# Nanobody design against an ASCH domain-containing protein

The target was an ASCH domain-containing protein from Enterobacterales.

Target sequence: MQQLTLVPRLMPAVRSGEKTSTIRWQEGDITMGPLRLVNQHDETDAVIVWVTQVDTLRLSEVAATLGKQEEWPDEVLLEGMREHYPEIRLSSEVQLITHLTPAETLQKLTKQ

Starting nanobody, numbered sequentially along the chain: EVQLQESGGGLVQAGGSLRLSCAASGRTFSIEMMGWFRQAPGKEREFVAEIFWSSGYTYYADSVKGRFTISRDNAKNTVYLQMNSLKPEDTAVYYCAAGYFFGDSSYYWGQGTQVTVSS

Predicted structure:
């Protein structure tokens, strides 16, 4: 099963269903289907989500694509992304990975 | 840039209560969550509680569930931590934090406020 690490502070947001996307740059390819999101500091803290869409786009386009233009102005997005990717730019091509909530994922996996 | 200022710390007897406040200033329109962490001497900073700005959804560390309540006043860009049934183990510097739902970003951090619970 494909896997990505997540900072500990965002695990609750994924579990609650508030966070349903992640932005990755220059990492391995993610495909549709199950994805294990793992707390980067505690490998026993993980959650399964279902990837429904993977977009390749410029970082500058992500906020509009998610309807987050007011929350994520360019400088906020760039500053936050540079904590993980120091050389990222607004022109960098990123993967925007969209997924179901953990509850929706469970429903999908148990339906026949 | 976001600046965070905590207040409300102090000395309290075990079983007592305190209410911490944290006011955010500066570039506050981008905050998506605020919360509280704490650090006891010689230990790592640990998560206490967090609230999401838009939904008001709350999360707590297991060690404080049922005793602590986080709340917010969005108009004042302020978060509160009501701490009840305090124990000596709650003694720590409490840090306010603010952040976003993306990336590997660190929180913006306050300077901290000391809470001391005597037995």
């Amino acid at each position: 099963m494909q896997q990505l690490t997540l900072v500990p502070r965002l695990m609750p947001a994924v579990r609650s269903g508030e966070k349903t996307s992640t932005i990755r740059w220059q990492e391995g390819d993610i495909t549709m289907g199950p994805l294990r999101l793992v707390n980067q500091h505690d490998e026993t803290d993980a959650v399964i989500v279902w990837v429904t869409q993977v977009d390749t786009l410029r970082l500058s386009e992500v906020a509009a694509t998610l309807g987050k233009q007011e929350e994520w102005p360019d400088e906020v997005l760039l500053e936050g992304m540079r904590e993980h990717y120091p050389e990222i730019r607004l022109s960098s091509e990123v993967q925007l990975i969209t997924h179901l909530t953990p509850a929706e994922t469970l429903q999908k996996l148990t339906k026949q | 840039e976001v600046q965070l200022q905590e207040s409300g710390g102090g000395l309290v007897q075990a079983g007592g209560s305190l209410r911490l406040s944290c006011a955010a200033s500066g570039r506050t329109f981008s905050i998506e969550m605020m919360g509280w962490f704490r650090q006891a001497p010689g230990k790592e900073r640990e998560f206490v509680a967090e609230i999401f700005w838009s939904s008001g959804y709350t999360y707590y560390a297991d060690s404080v569930k049922g005793r602590f309540t986080i709340s917010r006043d969005n108009a004042k860009n302020t978060v509160y931590l009501q701490m009840n049934s305090l124990k000596p183990e709650d003694t720590a510097v409490y840090y306010c934090a603010a952040g976003y739902f993306f990336g590997d970003s660190s929180y913006y951090w306050g300077q901290g406020t000391q809470v001391t619970v005597s037995s």

All structures and effects on binding described here were predicted by computation rather than measured.

## 1. F52P and Y108F

The F52P/Y108F mutant was predicted to bind less avidly than the starting design. In CDR2, F52 had rested against target P12, A13 and E18, whereas Y108 in CDR3 had no consistent partner. Proline removes the aromatic ring and constrains the backbone, a plausible cost, but the mutant could not be placed confidently on the target. Neither mutation was kept.

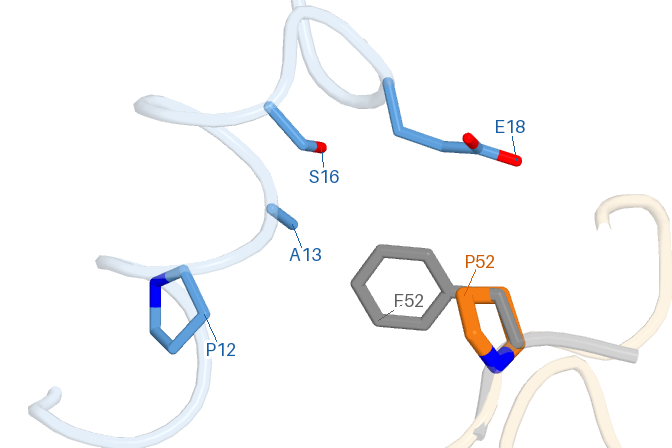
F52P overlaid on the earlier pose beside target P12, A13, S16 and E18, with the old side chain gray, the new one orange and target residues blue. Each close-up shows one of several predicted models, with close polar atoms joined by dashes; the text follows the consensus of the predictions, so the two can differ.

## 2. Y100Q

The sequence containing Y100Q bound more tightly in the prediction than the starting design. The CDR3 tyrosine had leaned on target V76; the glutamine instead used its backbone to hydrogen-bond to target R9. Binder S105 lost its own backbone bond to that arginine, while binder R27 reached target E75. A slimmer, more flexible side chain may have let the loop settle better. Y100Q was carried forward.

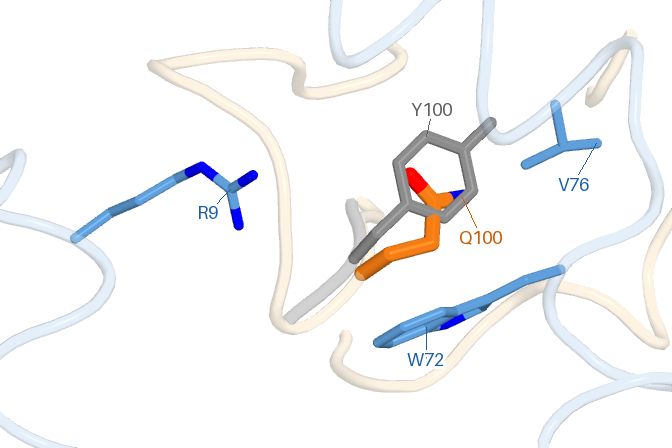
Y100Q with target R9, W72 and V76.

## 3. M33D

Compared with the best design so far, M33D was computed to be strongly negative for binding. This CDR1 methionine only grazed target R9 and L10, and the mutant had no reliable pose. So little contact did not explain so large a loss, although methionine may have supported the neighboring loops. It was retained.

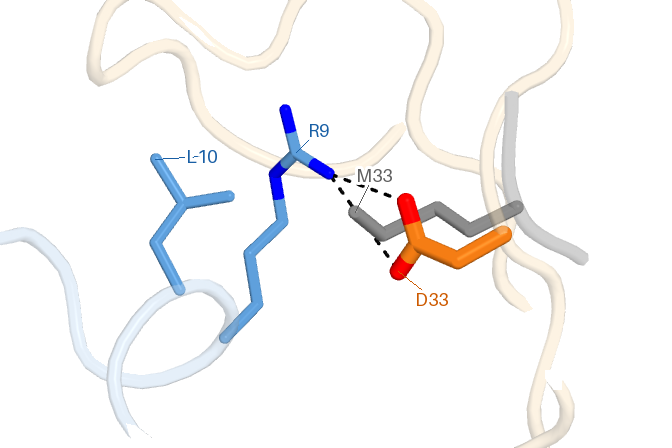
M33D with target R9 and L10.

## 4. F29S and G103S

The predicted interface with F29S and G103S was better than that of the best design so far. In CDR1, position 29 exchanged contact with target P73 for a hydrogen bond to the backbone of target E70. In CDR3, G103 had only brushed the target, but serine hydrogen-bonded to target T22 and the backbone of I23. Binder S30 and S105 also gained hydrogen bonds. Small hydroxyl groups appeared to suit these sites, though their separate contributions were unknown. Both mutations were kept.

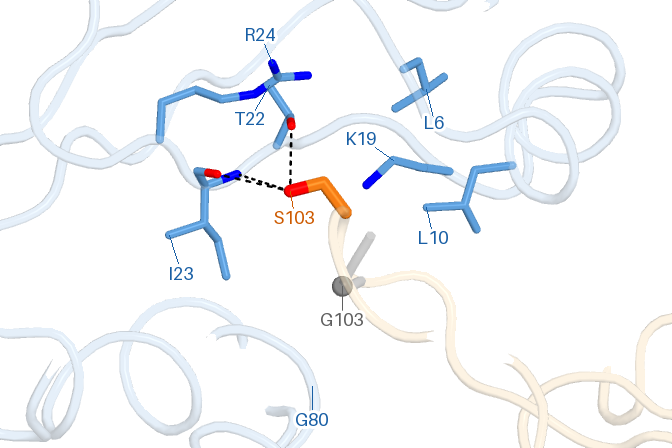
G103S with target residues including K19, T22, I23 and G80.

## 5. Y57W and F101P

Together, Y57W and F101P probably impaired binding severely, according to the model. In CDR2, Y57 had touched target S16. In CDR3, F101 had lain against target A13 and E18, with its backbone hydrogen-bonded to target K19. Proline lacks both an aromatic ring and a backbone NH, making it the likelier cause, but no dependable pose emerged to support this. Both were discarded.

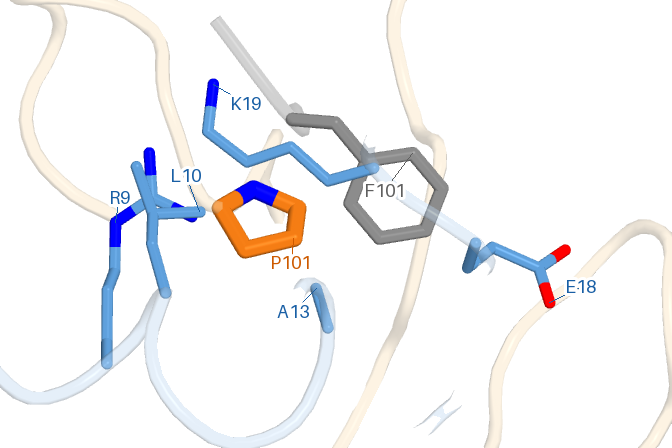
F101P overlaid on the earlier pose beside target R9, L10, A13, E18 and K19.

## 6. S29Y and S103Y

The S29Y/S103Y mutant was expected to bind far less avidly than the best design so far. The new tyrosines met target P73 and G80, respectively, but the serines' hydrogen bonds to target E70, T22 and I23 disappeared. So did the bond from binder S30 to the backbone of target E71. Bulky rings apparently substituted poorly for close polar contacts at one or both sites, and the serines stayed.

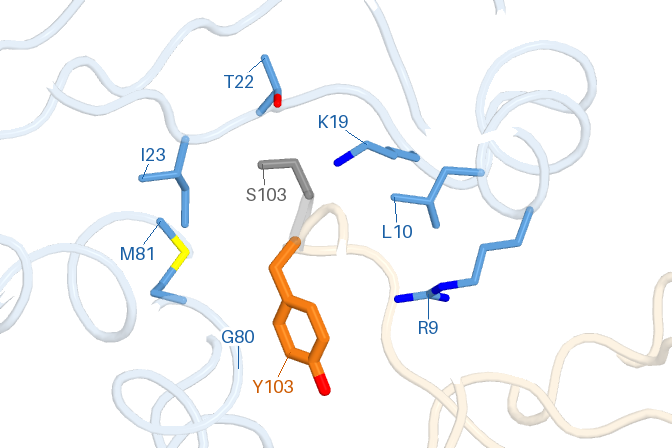
S103Y with target residues including T22, I23, G80 and M81.

## 7. F102M and S103F

The sequence containing F102M and S103F bound much more loosely in the model than the best design so far. In CDR3, F102 had nestled among target W72, V76, L77, G80 and M81. Methionine shifted toward target I23 and L66, while the new F103 took over L77, G80 and M81 and gave up the serine's hydrogen bonds. Binder E32 also lost its salt bridge to target K68. Covering the hydrophobic patch from the adjacent position seemed to disturb the wider interface. The pair was dropped.

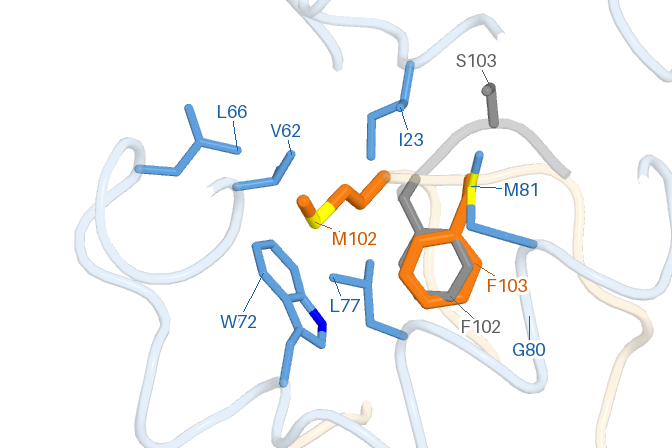
F102M and S103F with target residues including I23, L66, W72, L77 and M81.

## 8. Q100I and D104E

The computed effect of Q100I with D104E was strongly unfavorable relative to the best design so far. In CDR3, isoleucine preserved the backbone bond to target R9 but lost the glutamine's contact with target V76. Glutamate touched target H84, as aspartate had. Binder E32 and S105 lost contact with target W72 and G80, respectively. These modest changes did not readily account for the size of the decline. Neither mutation was adopted.

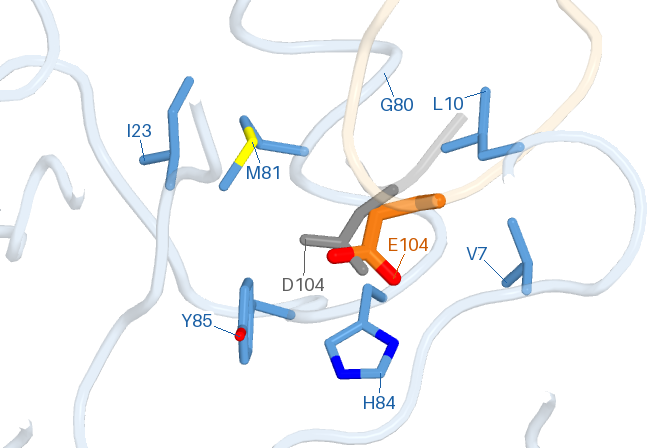
D104E with target residues including V7, M81, H84 and Y85.

## 9. S30D and F101Y

With S30D and F101Y, the modelled interface was far worse than that of the best design so far. Y101 preserved the phenylalanine's contacts and added a hydrogen bond to target E18. In CDR1, D30 still touched target V76 but no longer bonded to the backbone of target E71. Aspartate cannot replace serine as a hydrogen-bond donor, and its charge may have been unwelcome on this acidic surface, although the tyrosine could also have contributed. Both were set aside.

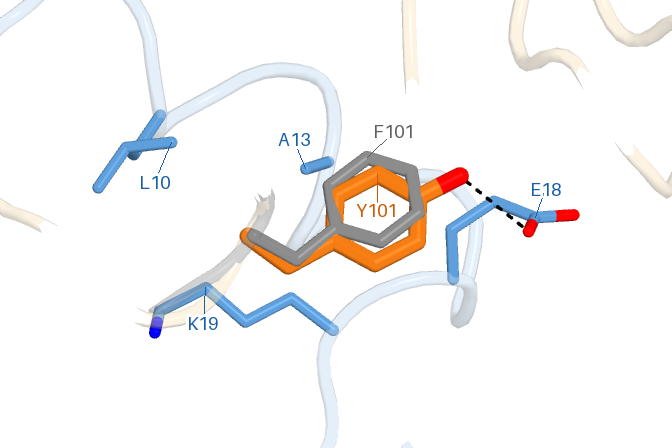
F101Y with target L10, A13, E18 and K19.

## 10. S105D and S106P

S105D with S106P probably improved binding over the best design so far, the calculation indicated. These CDR3 serines had hydrogen-bonded to target R9 and E83, respectively. Afterward, D105 sat near the like-charged target E83, and P106 rested against target R9. Binder E50 gained a salt bridge to that arginine, while binder R27 lost one to target E75.

The local contacts alone would hardly have suggested a gain. Proline may have stiffened the loop in a shape that let binder E50 pair with target R9, but neither mutation was examined alone. Both were carried forward.

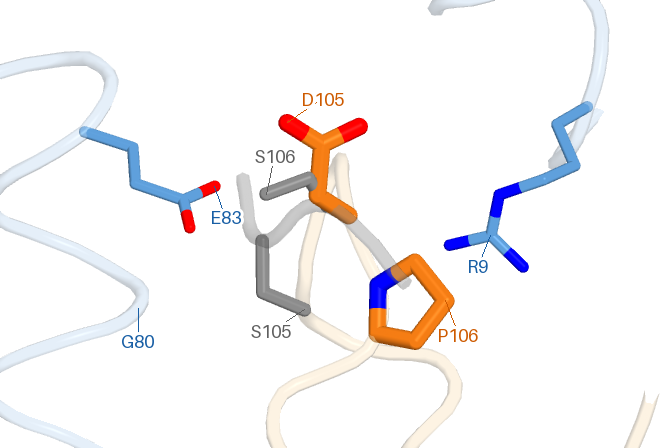
S105D and S106P with target R9, G80 and E83.

## 11. R27H and Y107R

The R27H/Y107R mutant was predicted to bind less avidly than the best design so far. In CDR1, R27 had lain against target P73, which histidine scarcely reached. In CDR3, arginine maintained the contacts of Y107 with target V76 and E79 and formed a salt bridge to E79, but lost the hydrogen bond to target E75. Binder Q100, by then bonded to the backbone of target E71, lost that link too. The new charge pair apparently could not offset these losses, and neither mutation was kept.

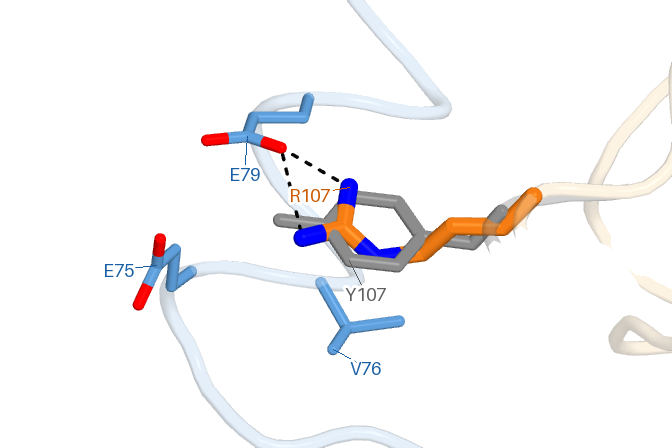
Y107R with target E75, V76 and E79.

## 12. M33D

The sequence containing M33D, now on the updated nanobody, bound far more loosely in the prediction than the best design so far. Methionine had only skimmed target R9, whereas aspartate formed a salt bridge with it. However, binder E50 lost its bridge to the same arginine, and binder Q100 lost its bond to target E71. Since M33D had also fared badly before E50 made that bridge, a structural role for methionine was a more consistent inference than competition alone. M33 remained.

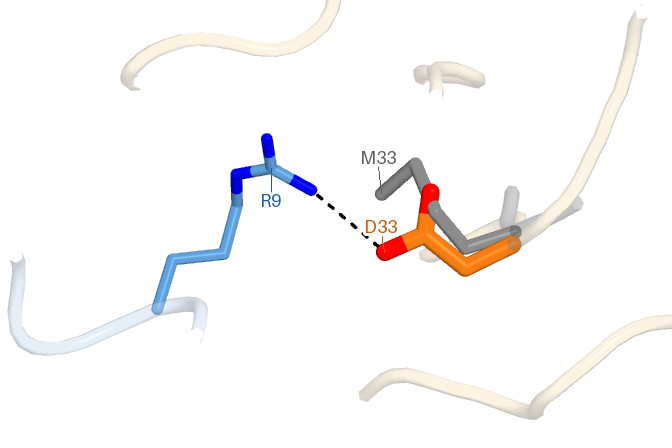
M33D with target R9.

## 13. D104Y

Relative to the best design so far, D104Y was computed to be highly detrimental to binding. Aspartate had touched target V7 and hydrogen-bonded through its backbone to target R9. Tyrosine extended to target E83 and H84, and the backbone bond switched to E83. Binder Q100 lost its bond to target E71, and binder F102 lost contact with target M81. The larger residue seemed to pull CDR3 out of position and was not adopted.

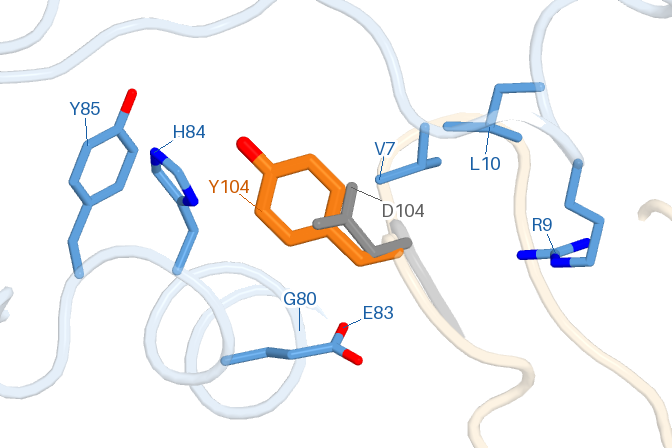
D104Y with target residues including V7, R9, E83 and H84.

## 14. R27V and S103V

The interface predicted for R27V with S103V was much poorer than that of the best design so far. V27 found no lasting partner in place of target P73. S103, which in this design bonded through its backbone to target R9, gave way to a valine that touched target G80 instead. This echoed tyrosine and phenylalanine at 103, suggesting little room for hydrophobic bulk, though each had come with a second mutation. Both valines were discarded.

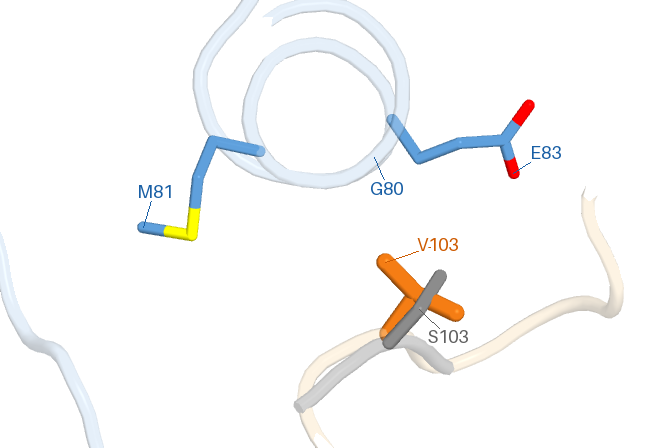
S103V with target G80, M81 and E83.

## 15. S54K

S54K probably made no difference to predicted binding compared with the best design so far. The CDR2 serine had been at the edge of contact with target E18. Lysine formed a salt bridge to target E71, while binder S29 lost its hydrogen bond to target E70. The changes may have cancelled, or the bridge may have been worth little, as solvent-exposed ones often are. S54 was retained.

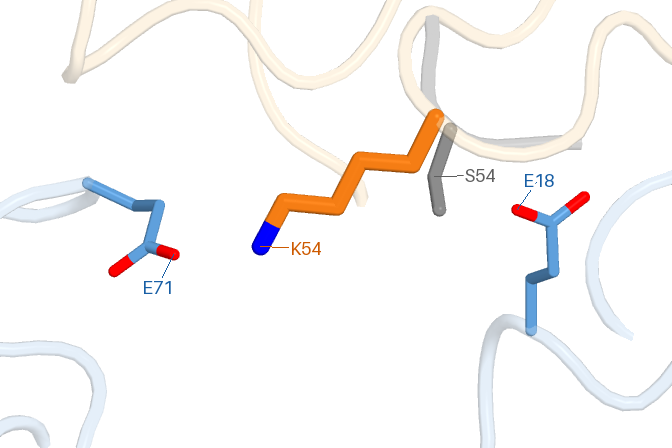
S54K with target E18 and E71.

## 16. R27Y and Y57F

The R27Y/Y57F mutant was expected to bind about as well as the best design so far. Y27 left target P73 to lie against target E70 and hydrogen-bond to its backbone, while binder S29 lost its bond to that residue. Y57 had only brushed target P12 and E18, and phenylalanine settled against target S16. These looked like even exchanges, and neither mutation was carried forward.

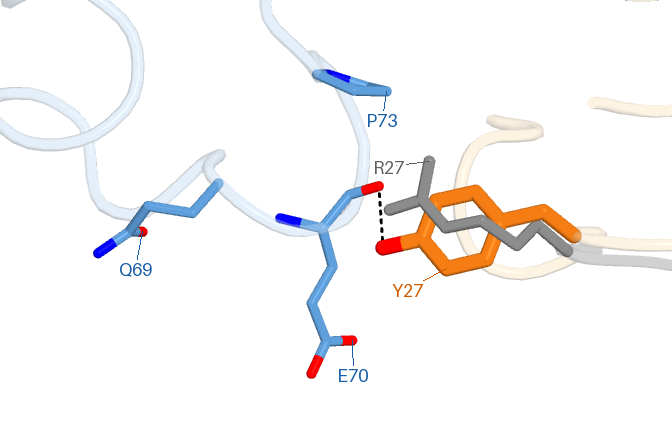
R27Y with target Q69, E70 and P73.

## 17. Y107E

The sequence containing Y107E bound more loosely in the model than the best design so far. Glutamate gave up the tyrosine's hydrogen bond to target E75 and contact with target V76, and placed a negative charge near target E79 and E83. Binder R27 regained its salt bridge to target E75, but binder Q100 lost its bond to target E71. Repulsion may have contributed; because arginine had also accompanied a decline here, loss of the tyrosine itself was the likelier common cause. Y107 stayed.

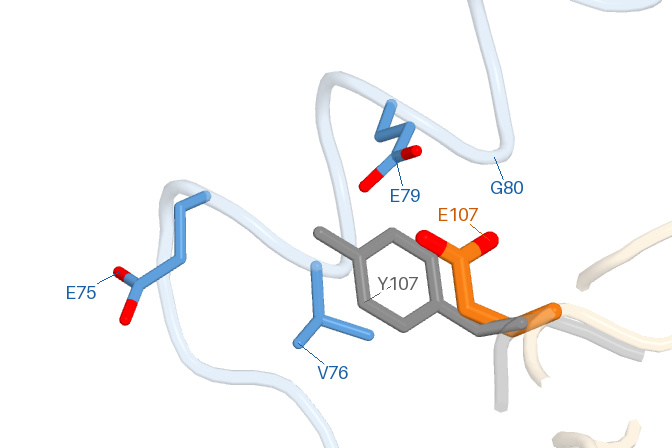
Y107E with target E75, V76, E79 and G80.

## What the predictions favored against this target

The best design overall was candidate 10, carrying F29S, Y100Q, G103S, S105D and S106P. It was predicted to bind far better than the starting nanobody, with moderate confidence in the modelled interface.

Final sequence: EVQLQESGGGLVQAGGSLRLSCAASGRTSSIEMMGWFRQAPGKEREFVAEIFWSSGYTYYADSVKGRFTISRDNAKNTVYLQMNSLKPEDTAVYYCAAGQFFSDDPYYWGQGTQVTVSS

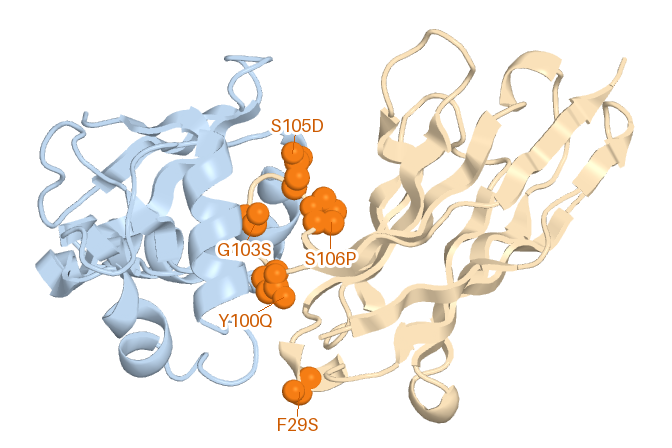
The final complex, with the target pale blue, the binder pale orange and side chains that differ from the start as orange spheres.

The predictions favored aromatic side chains at the main packing sites. Binder F102 covered the target's hydrophobic patch around W72, V76, L77 and M81, binder F52 and F101 shared target A13 and E18, and binder Y107 lay along the helix bearing target E75, V76 and E79.

Around these, the favored residues were mostly polar or compact: glutamine at binder position 100, serines at 29, 30 and 103, and aspartate at 104, with D105 and P106 supported only as a pair. Target R9 was a hub, engaging binder E50, P106 and the backbones of binder S103 and D104. Binder E32 supplied a second salt bridge, to target K68.

The predictions argued against aspartate in place of binder M33, tyrosine at 104 and glutamate at 107. Less certainly, because the mutations came in pairs, they disfavored proline at 52 or 101, aspartate at 30 and hydrophobic bulk at 103. Added salt bridges at 33, 54 and 107 brought no predicted gain, so a new charge pair was best judged alongside the contacts it displaced.